# A minibinder against Symbiobacterium carbon monoxide dehydrogenase

The binder covered a surface of helix, strand and loop on carbon monoxide dehydrogenase from Symbiobacterium. A glycine-rich loop with exposed hydrophobic side chains formed one side, and a helix bearing aliphatic, aromatic and charged residues formed the other. All structures and binding effects described here were computed, and none was measured in a laboratory.

Target sequence, possibly a single domain: MRVAGQFRFDAPPEIMYRLFSNKDALLNATIGLQSLEEVEPDRWNATLKVGIGGFALVYHGILEVTDRVPNESFHLHIAAETHNGSAEAEADLRFLPDGDGTLVTYEADIEFLGAQKLLPSLAKGLVDYFMHGMREYLEKARARALL

Starting binder, 86 residues: GTEIKEATDDVDDYIEALKKLEVGSSVIFRLRVPEDDEDAENKAVNQATLVQIAIFFFPDKKLDAEMVKTEEDGYNVYDVKVTRLS

Structure prediction before any mutation:
Amino acid sequence: MRVAGQFRFDAPPEIMYRLFSNKDALLNATIGLQSLEEVEPDRWNATLKVGIGGFALVYHGILEVTDRVPNESFHLHIAAETHNGSAEAEADLRFLPDGDGTLVTYEADIEFLGAQKLLPSLAKGLVDYFMHGMREYLEKARARALL
Amino acid sequence: GTEIKEATDDVDDYIEALKKLEVGSSVIFRLRVPEDDEDAENKAVNQATLVQIAIFFFPDKKLDAEMVKTEEDGYNVYDVKVTRLS
């Protein structure tokens, strides 16, 4: 399923570019992401738990960042499997100056095979979760003077 | 108290319900699936995922979620109970 849109953030493009490819930010912003274990630069083994209690699926796979254009764009890829299905997400992210902040644009393709059914509301929910998580992480990082 | 709401496919409905949830109260999101529906477990996981997404939008609320399956009159009944602890 293809989704696209944009979100504005109150930090410069250089900051947002680094934030959106930061391991701890990705852990905060990716639904169910339990761990990222680096295997190569910009490539992690990932474990995700999606759902609640006994009605959750545990996915194992990869998260990677590719096609970096410094401070301007990159590609994000998640590919993971569970016992009876798979999930894949690919996103092109752009970091456009907007006053003192950044307009982050995305074009993403999200697919679930077997174990879950991808509904339009679920696809939008996953993106909104991610963008809300990034905003939350940015606010916490500023409060702790880690920027 | 505990209010029971029908499950939907719209994440915004779950967000609205959790926004109104008071400390010490619970809400149940109930999905009824015919017992012969071969997609029942997938539908239950999708419901759970929508609730998981909605909980994330309220980081200042301590929300506990549990999900149970029961059977009733030819249906599998999947309840996601969200309780606000603080």
């Amino acid at each position: 399923m293809r989704v696209a849109g944009q979100f504005r953030f109150d930090a410069p493009p250089e900051i947002m570019y680094r934030l959106f490819s930061n391991k701890d930010a990705l852990l905060n912003a990716t639904i169910g992401l339990q761990s990222l274990e680096e295997v190569e630069p910009d490539r992690w083994n990932a474990t995700l738990k999606v759902g609640i209690g006994g009605f959750a699926l545990v996915y194992h796979g990869i998260l990677e960042v590719t096609d970096r254009v410094p401070n301007e764009s990159f590609h994000l890829h998640i590919a993971a499997e569970t016992h009876n299905g798979s999930a894949e997400a690919e996103a092109d992210l752009r970091f456009l100056p907007d006053g003192d902040g950044t307009l982050v644009t995305y074009e993403a393709d999200i697919e679930f095979l077997g174990a879950q059914k991808l509904l339009p509301s679920l696809a939008k929910g996953l993106v909104d979760y991610f963008m809300h998580g990034m905003r939350e992480y940015l606010e916490k990082a500023r409060a702790r003077a880690l920027l | 108290g505990t209010e029971i709401k029908e499950a939907t496919d719209d994440v915004d409905d779950y967000i609205e319900a959790l926004k109104k949830l008071e400390v010490g109260s619970s809400v149940i999101f109930r999905l009824r699936v015919p017992e012969d529906d071969e997609d029942a477990e997938n539908k239950a996981v999708n419901q759970a995922t929508l609730v998981q997404i909605a909980i994330f939008f309220f980081p200042d609320k301590k929300l506990d979620a549990e999900m149970v399956k029961t059977e009733e009159d030819g249906y599998n009944v999947y309840d996601v109970k969200v309780t606000r602890l603080s």

The binder laid its second helix across this surface, while its third and fourth strands met target I52 and F55. Every mutation below is in the binder, and each variant was built on and compared with the best design so far.

## D9A and Y78H

Binder D9 touched target L119 and made a backbone hydrogen bond to S121, while binder Y78 lay against target F55. The pair was predicted to be very harmful. No reliable complex emerged, so the contacts could not explain the loss.

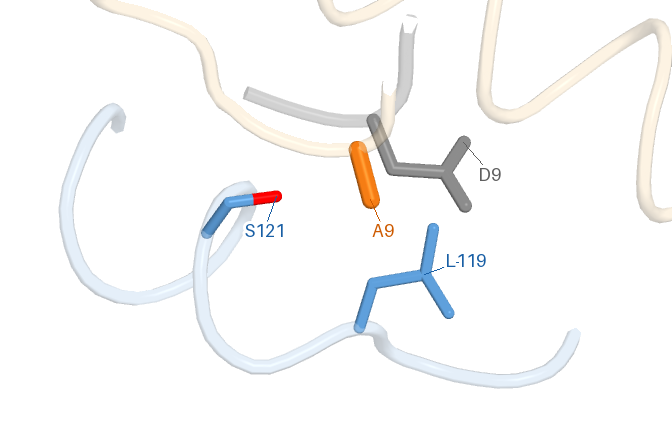
D9A beside target L119 and S121, with the old side chain gray, the new one orange and target residues blue. These views use one predicted model apiece and draw its polar contacts as dashes; only those that persist from model to model count as bonds in the text.

## Q52G, I53M and E66R

Binder Q52 touched target I31 and hydrogen-bonded to the G51 backbone. Binder I53 met target I31, G125 and Y129, and binder E66 grazed target I52. The variant came out far behind in the prediction, with no dependable placement. Glycine removes the side-chain hydrogen bond and can loosen a helix, which may have contributed.

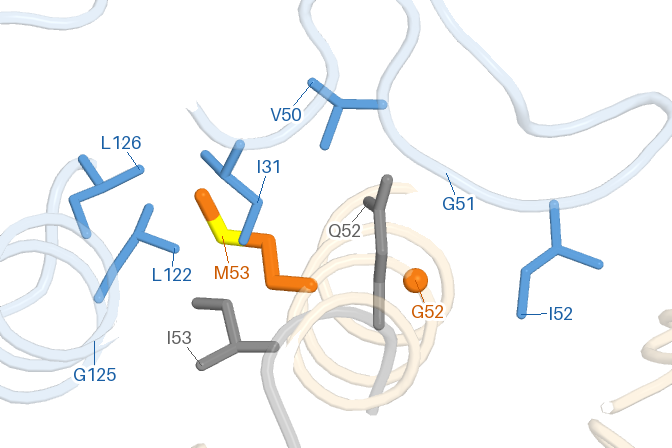
Q52G and I53M near target I31, G51 and G125.

## A48L and M67W

Binder A48 sat against target G51 and I52, and binder M67 against target F55. Enlarging both brought a large predicted loss. The binding mode became uncertain, perhaps because the target loop left little room for either side chain.

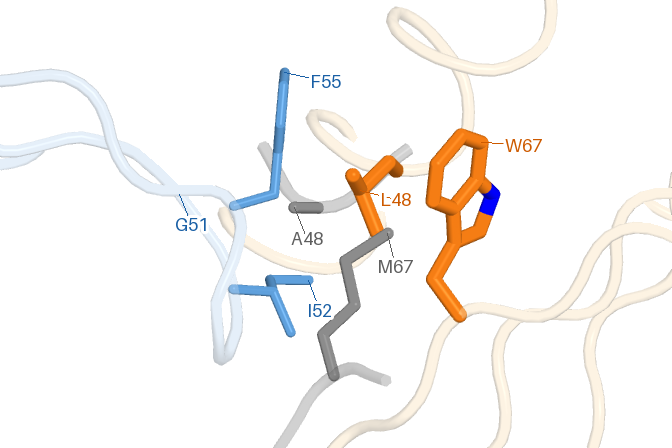
A48L and M67W with target G51, I52 and F55.

## D10S, A65Q and V68I

Binder A65 contacted target I52, while binder D10 and V68 only brushed target S121 and F55, respectively. The changes were predicted to be strongly deleterious. The complex could not be modelled reliably, though a long, polar glutamine seems a poor neighbor for isoleucine.

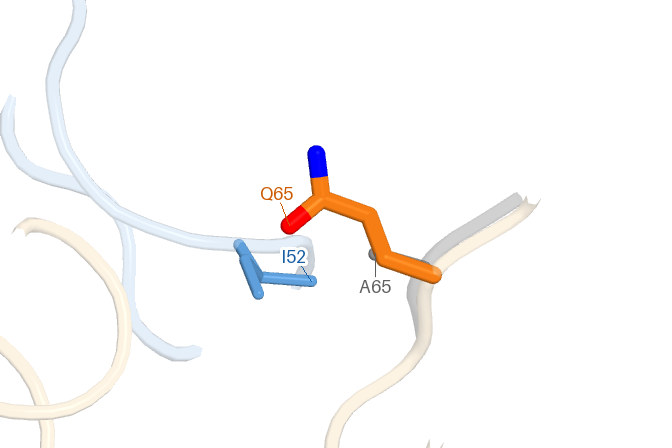
A65Q beside target I52.

## Q52M, A65V and E66Y

Binder Q52 hydrogen-bonded to the target G51 backbone, and binder A65 and, marginally, E66 touched target I52. This variant came out behind in the prediction. Binder M52 still met target I31 and G51 but lacked the hydrogen bond, and binder V65 and Y66 only skimmed target I52. Extra hydrophobic surface apparently did not replace the polar anchor.

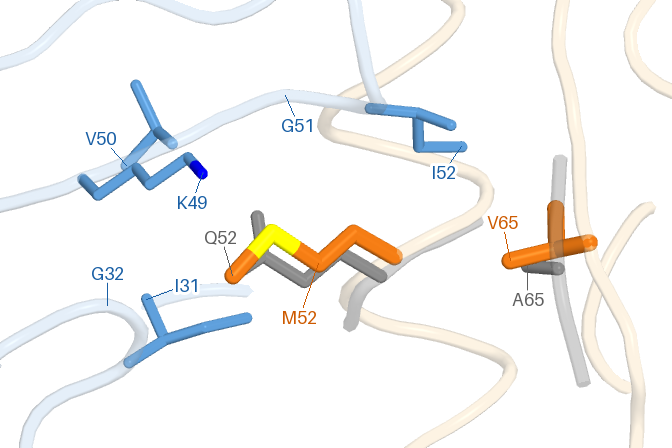
Q52M and A65V near target I31, G51 and I52.

## I53Y and F56K

Binder I53 touched target I31, G125 and Y129, and binder F56 covered target Y129, H132 and G133. Replacing both was predicted to be damaging. The tyrosine kept only target I31 and the lysine only Y129, so the grip on the target helix seems to have loosened.

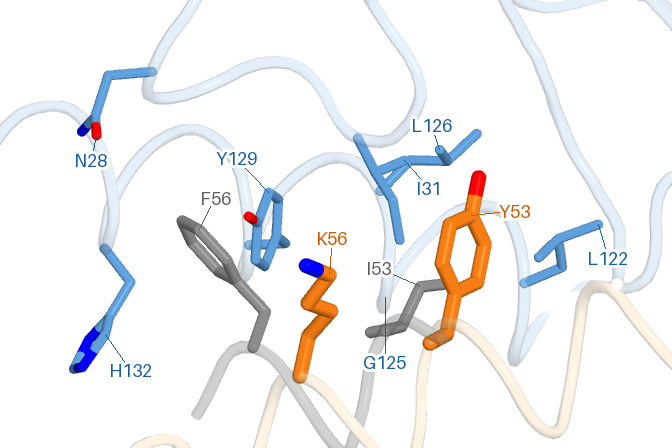
I53Y and F56K near target I31, Y129 and H132.

## I53L and K69R

Binder I53 lay between target I31, G125 and Y129, and binder K69 rested on target F55. These conservative swaps gave a predicted loss. The arginine kept its contact, but the leucine traded target Y129 for L122, and binder F56 left target H132 and G133. Isoleucine's particular branching may suit this spot.

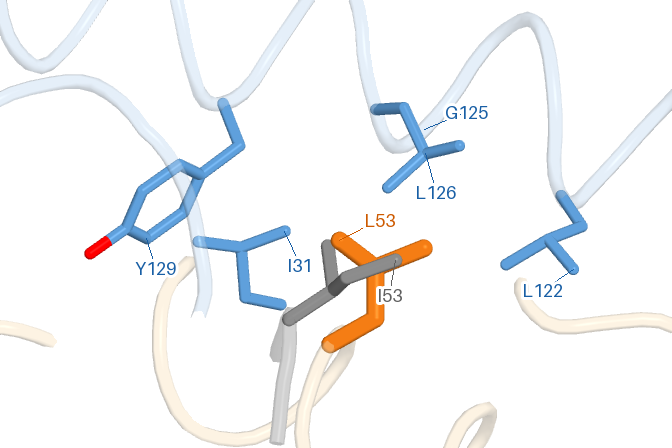
I53L among target I31, L122, G125 and Y129.

## V51R and F56Y

Binder V51 touched target I52, and binder F56 met target Y129, H132 and G133. The pair was predicted to be highly deleterious. No trustworthy structure resulted, but a bulky, charged arginine beside the hydrophobic loop is one plausible cause.

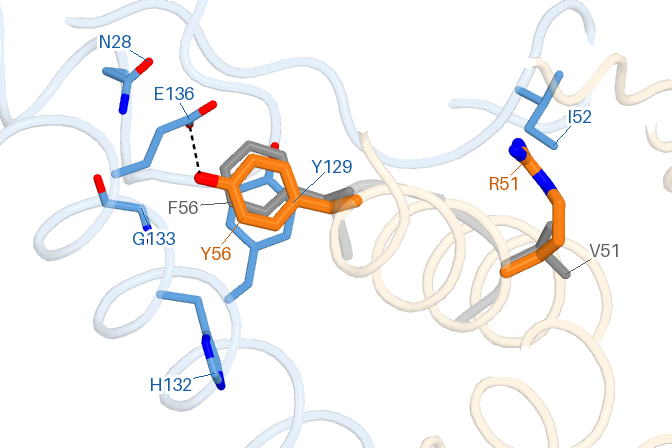
V51R and F56Y with target I52, Y129 and H132.

## L50F and F56K

Binder L50 touched only target L122, while binder F56 covered target Y129, H132 and G133. This variant was predicted to be beneficial and became the best design so far.

Binder F50 spread over target L119, S121 and L122, and binder K56 lay against target I31 and Y129. Binder Q52 added a hydrogen bond to the target K49 backbone. The ring probably covered more hydrophobic surface than leucine had. F56K had also appeared in a predicted loss, alongside I53Y, so its own contribution remained unclear.

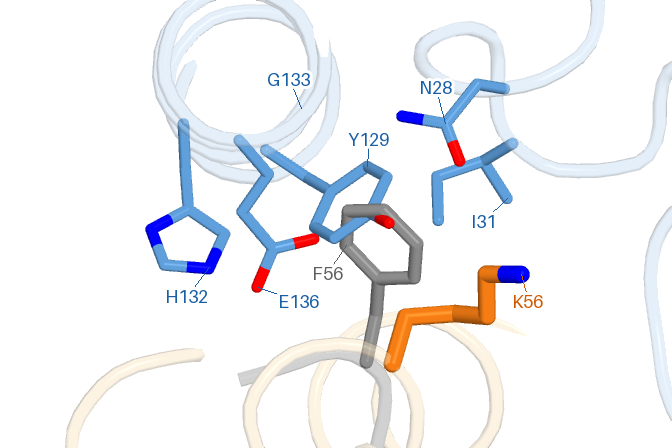
F56K near target I31, Y129 and H132.

## E41D and M67I

Binder E41 had no lasting target contact, and binder M67 touched target F55. The pair gave a predicted gain, and both mutations were carried forward. Binder D41 now met target F55, while binder I67 reached both target I52 and F55. A compact, branched side chain, well suited to a strand, may have fitted this loop more closely than methionine.

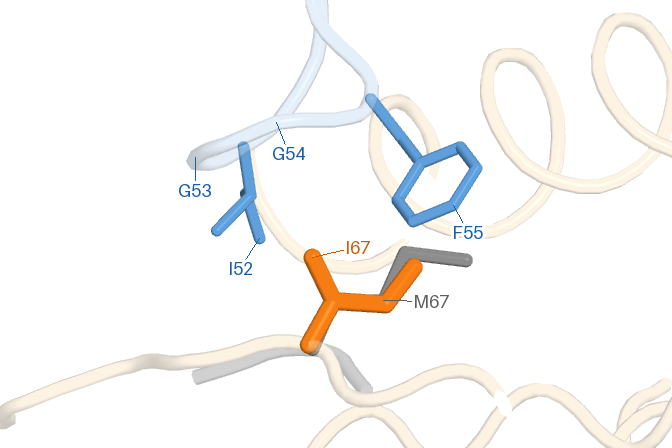
M67I beside target I52 and F55.

## N42D and N46F

Binder N42 hydrogen-bonded to the target A115 backbone, and binder N46 to target Q116 and the K117 backbone. The changes were predicted to be harmful. The aspartate bonded to target N84 instead, and the phenylalanine touched target F112, Q116 and L122. Neither side chain can normally donate a hydrogen bond, and this polar loop probably favored the amides.

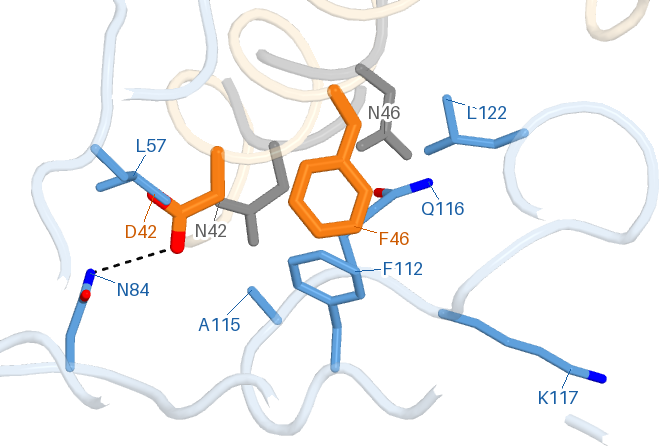
N42D and N46F near target N84, A115, Q116 and K117.

## K43Y and F57K

Binder K43 made no steady target contact, whereas binder F57 covered target D128, Y129 and H132. The variant fell far behind in the prediction. The tyrosine found no partner, and the new lysine retained only target Y129, forming no salt bridge with D128. Losing the ring's broad contact was the likelier cause.

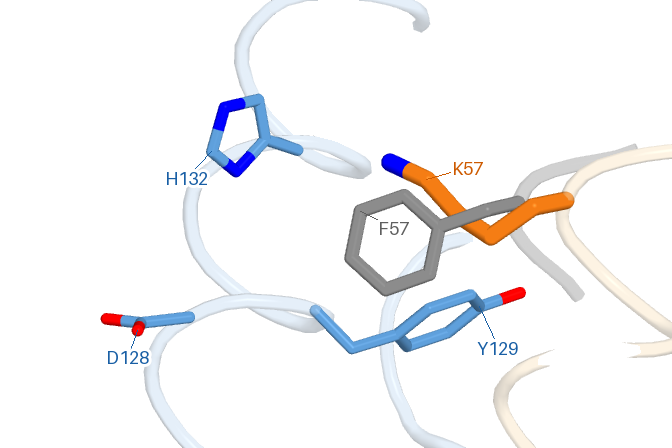
F57K with target D128, Y129 and H132.

## A48W and K56W

Binder A48 touched target G51 and I52, and binder K56 touched target I31 and Y129. Two tryptophans were predicted to be severely damaging. Binder W48 kept alanine's partners, but W56 held only target Y129, and binder T49, V51 and Q52 each lost an interaction with the glycine-rich loop or its adjoining strand. The bulk may have wedged the helix away.

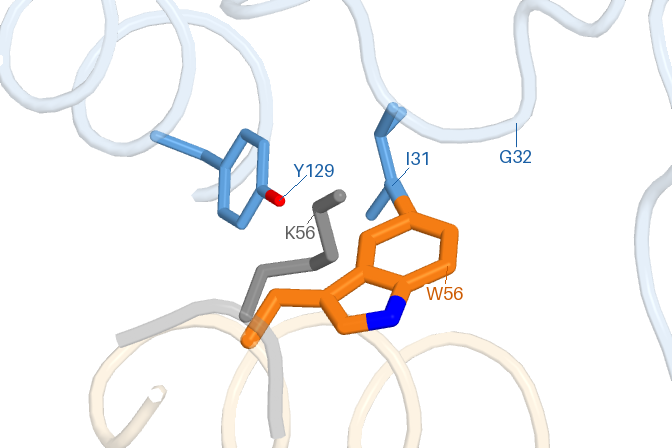
K56W near target I31, G32 and Y129.

## Q52F and K56H

Binder Q52 hydrogen-bonded to the backbone of target K49 and G51, and binder K56 met target I31 and Y129. The result was a predicted loss. The histidine kept lysine's partners. The phenylalanine touched target I31, G32, V50 and G51 but made neither hydrogen bond, again suggesting that this position needed a polar tip.

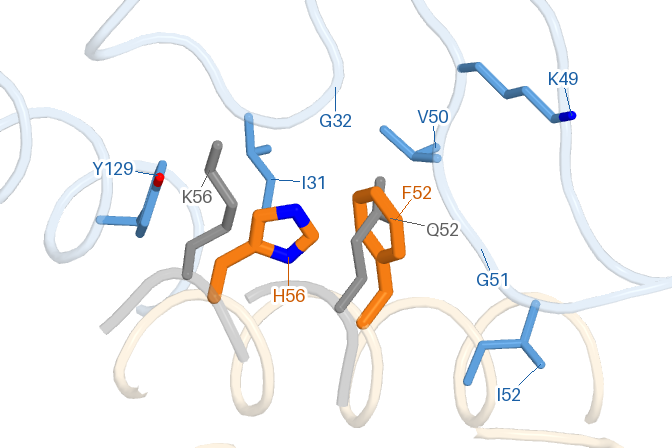
Q52F and K56H with target I31, K49, G51 and Y129.

## F50W and E66A

Binder F50 rested on target S121 and L122, and binder E66 lay at the fringe of target I52. The pair was predicted to be deleterious. Both replacements kept the same partners, but binder N46 lost its hydrogen bond to target Q116. The larger ring may have disturbed that nearby polar contact.

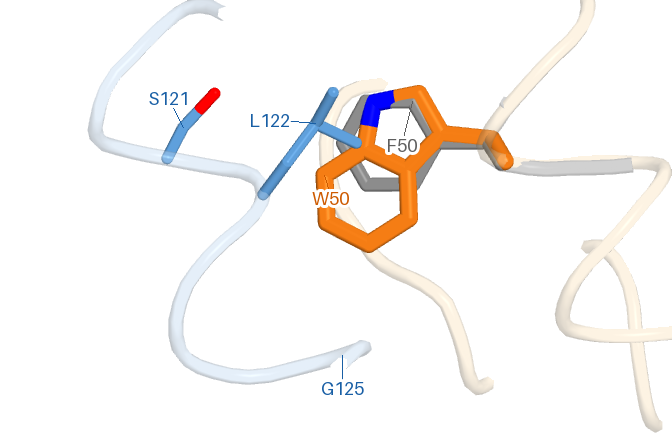
F50W beside target S121 and L122.

## D10S, V11K and A48G

Binder D10 had no persistent contact, binder V11 touched target G125, and binder A48 met target G51 and I52. This variant came out ahead in the prediction and became the best design so far.

Binder K11 kept target G125 and formed a salt bridge with D128. Binder S10 stayed clear of the target, G48 only grazed the loop, and K56 gained a hydrogen bond to the target N28 backbone. Charge pairing and reduced crowding are both plausible reasons, although no mutation was tested alone.

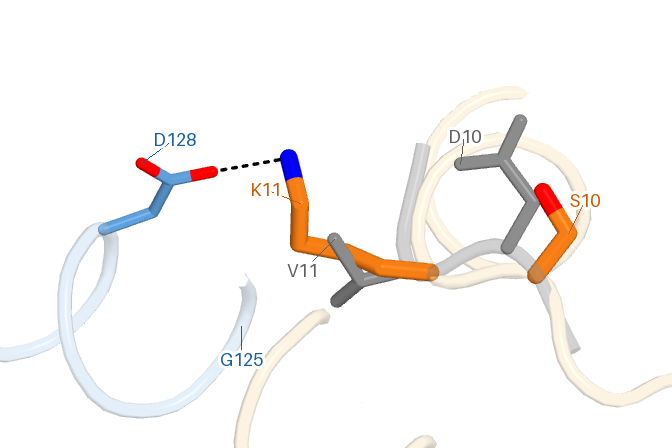
D10S and V11K near target G125 and D128.

## D9K and I67Y

Binder D9 touched target L119 and bonded through its backbone to S121, while binder I67 met target I52, G53 and F55. The changes brought a large predicted loss. The lysine preserved aspartate's contacts, but the tyrosine left target I52 and G53 for G54, and binder K69 lost target F55. Like tryptophan earlier, a large ring at position 67 probably fitted poorly.

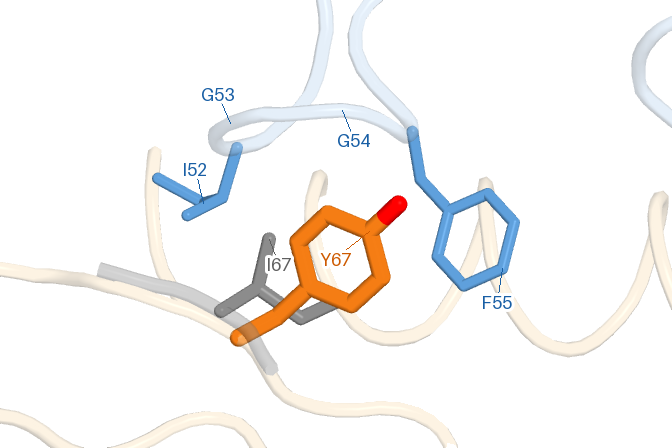
I67Y with target I52, G53, G54 and F55.

## A44I and K56L

Binder A44 touched target F55. Binder K56 met target Y129 and H132, hydrogen-bonded to the N28 backbone and formed a salt bridge with E136. The pair was predicted to be very harmful. The isoleucine kept target F55, but binder D41 lost it, and the leucine retained only target Y129. Removing lysine's polar interactions and crowding F55 may both have mattered.

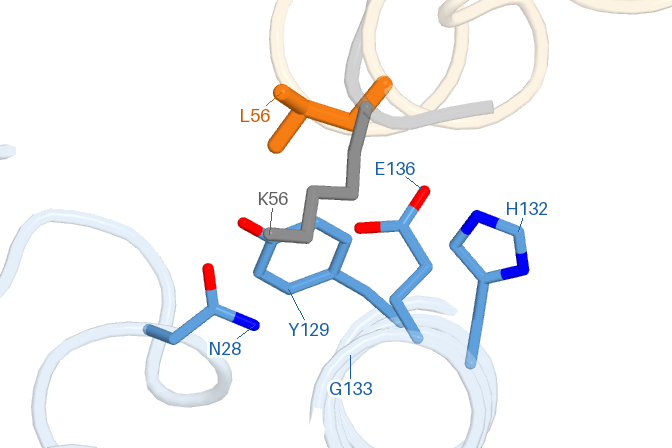
K56L near target N28, Y129, H132 and E136.

## The final design

The overall best was the D10S, V11K and A48G variant, which also carried L50F, F56K, E41D and M67I. It came out far ahead of the start in the prediction, with a confidently modelled interface.

Final sequence: GTEIKEATDSKDDYIEALKKLEVGSSVIFRLRVPEDDEDADNKAVNQGTFVQIAIKFFPDKKLDAEIVKTEEDGYNVYDVKVTRLS

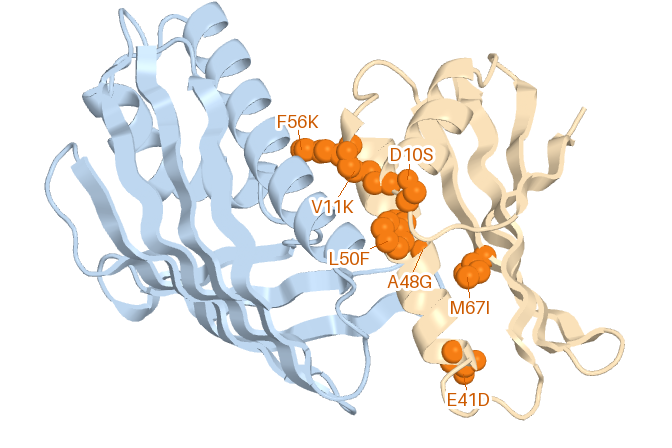
The final complex, with the target pale blue, the binder pale orange and side chains that differ from the start as orange spheres.

## What this target wants from a binder

Because mutations were always combined, these preferences are inferences. Along the target helix, the predictions favor a hydrophobic binder face of F50, I53 and F57, flanked by lysines at 11 and 56 that pair with target D128 and E136. They favor amides at binder 42, 46 and 52 for hydrogen bonds to the target's backbone and Q116, supported by binder V45 and T49 in the middle of the interface.

Around target I52 and F55, the predictions favor compact binder side chains: glycine or alanine at 48, alanine at 65 and isoleucine at 67, with K69 and Y78 also resting on target F55. They argue against bulk at binder 48, large rings at 67, tryptophan at 50, and trading the hydrogen bonds of 46 or 52 for hydrophobic contact.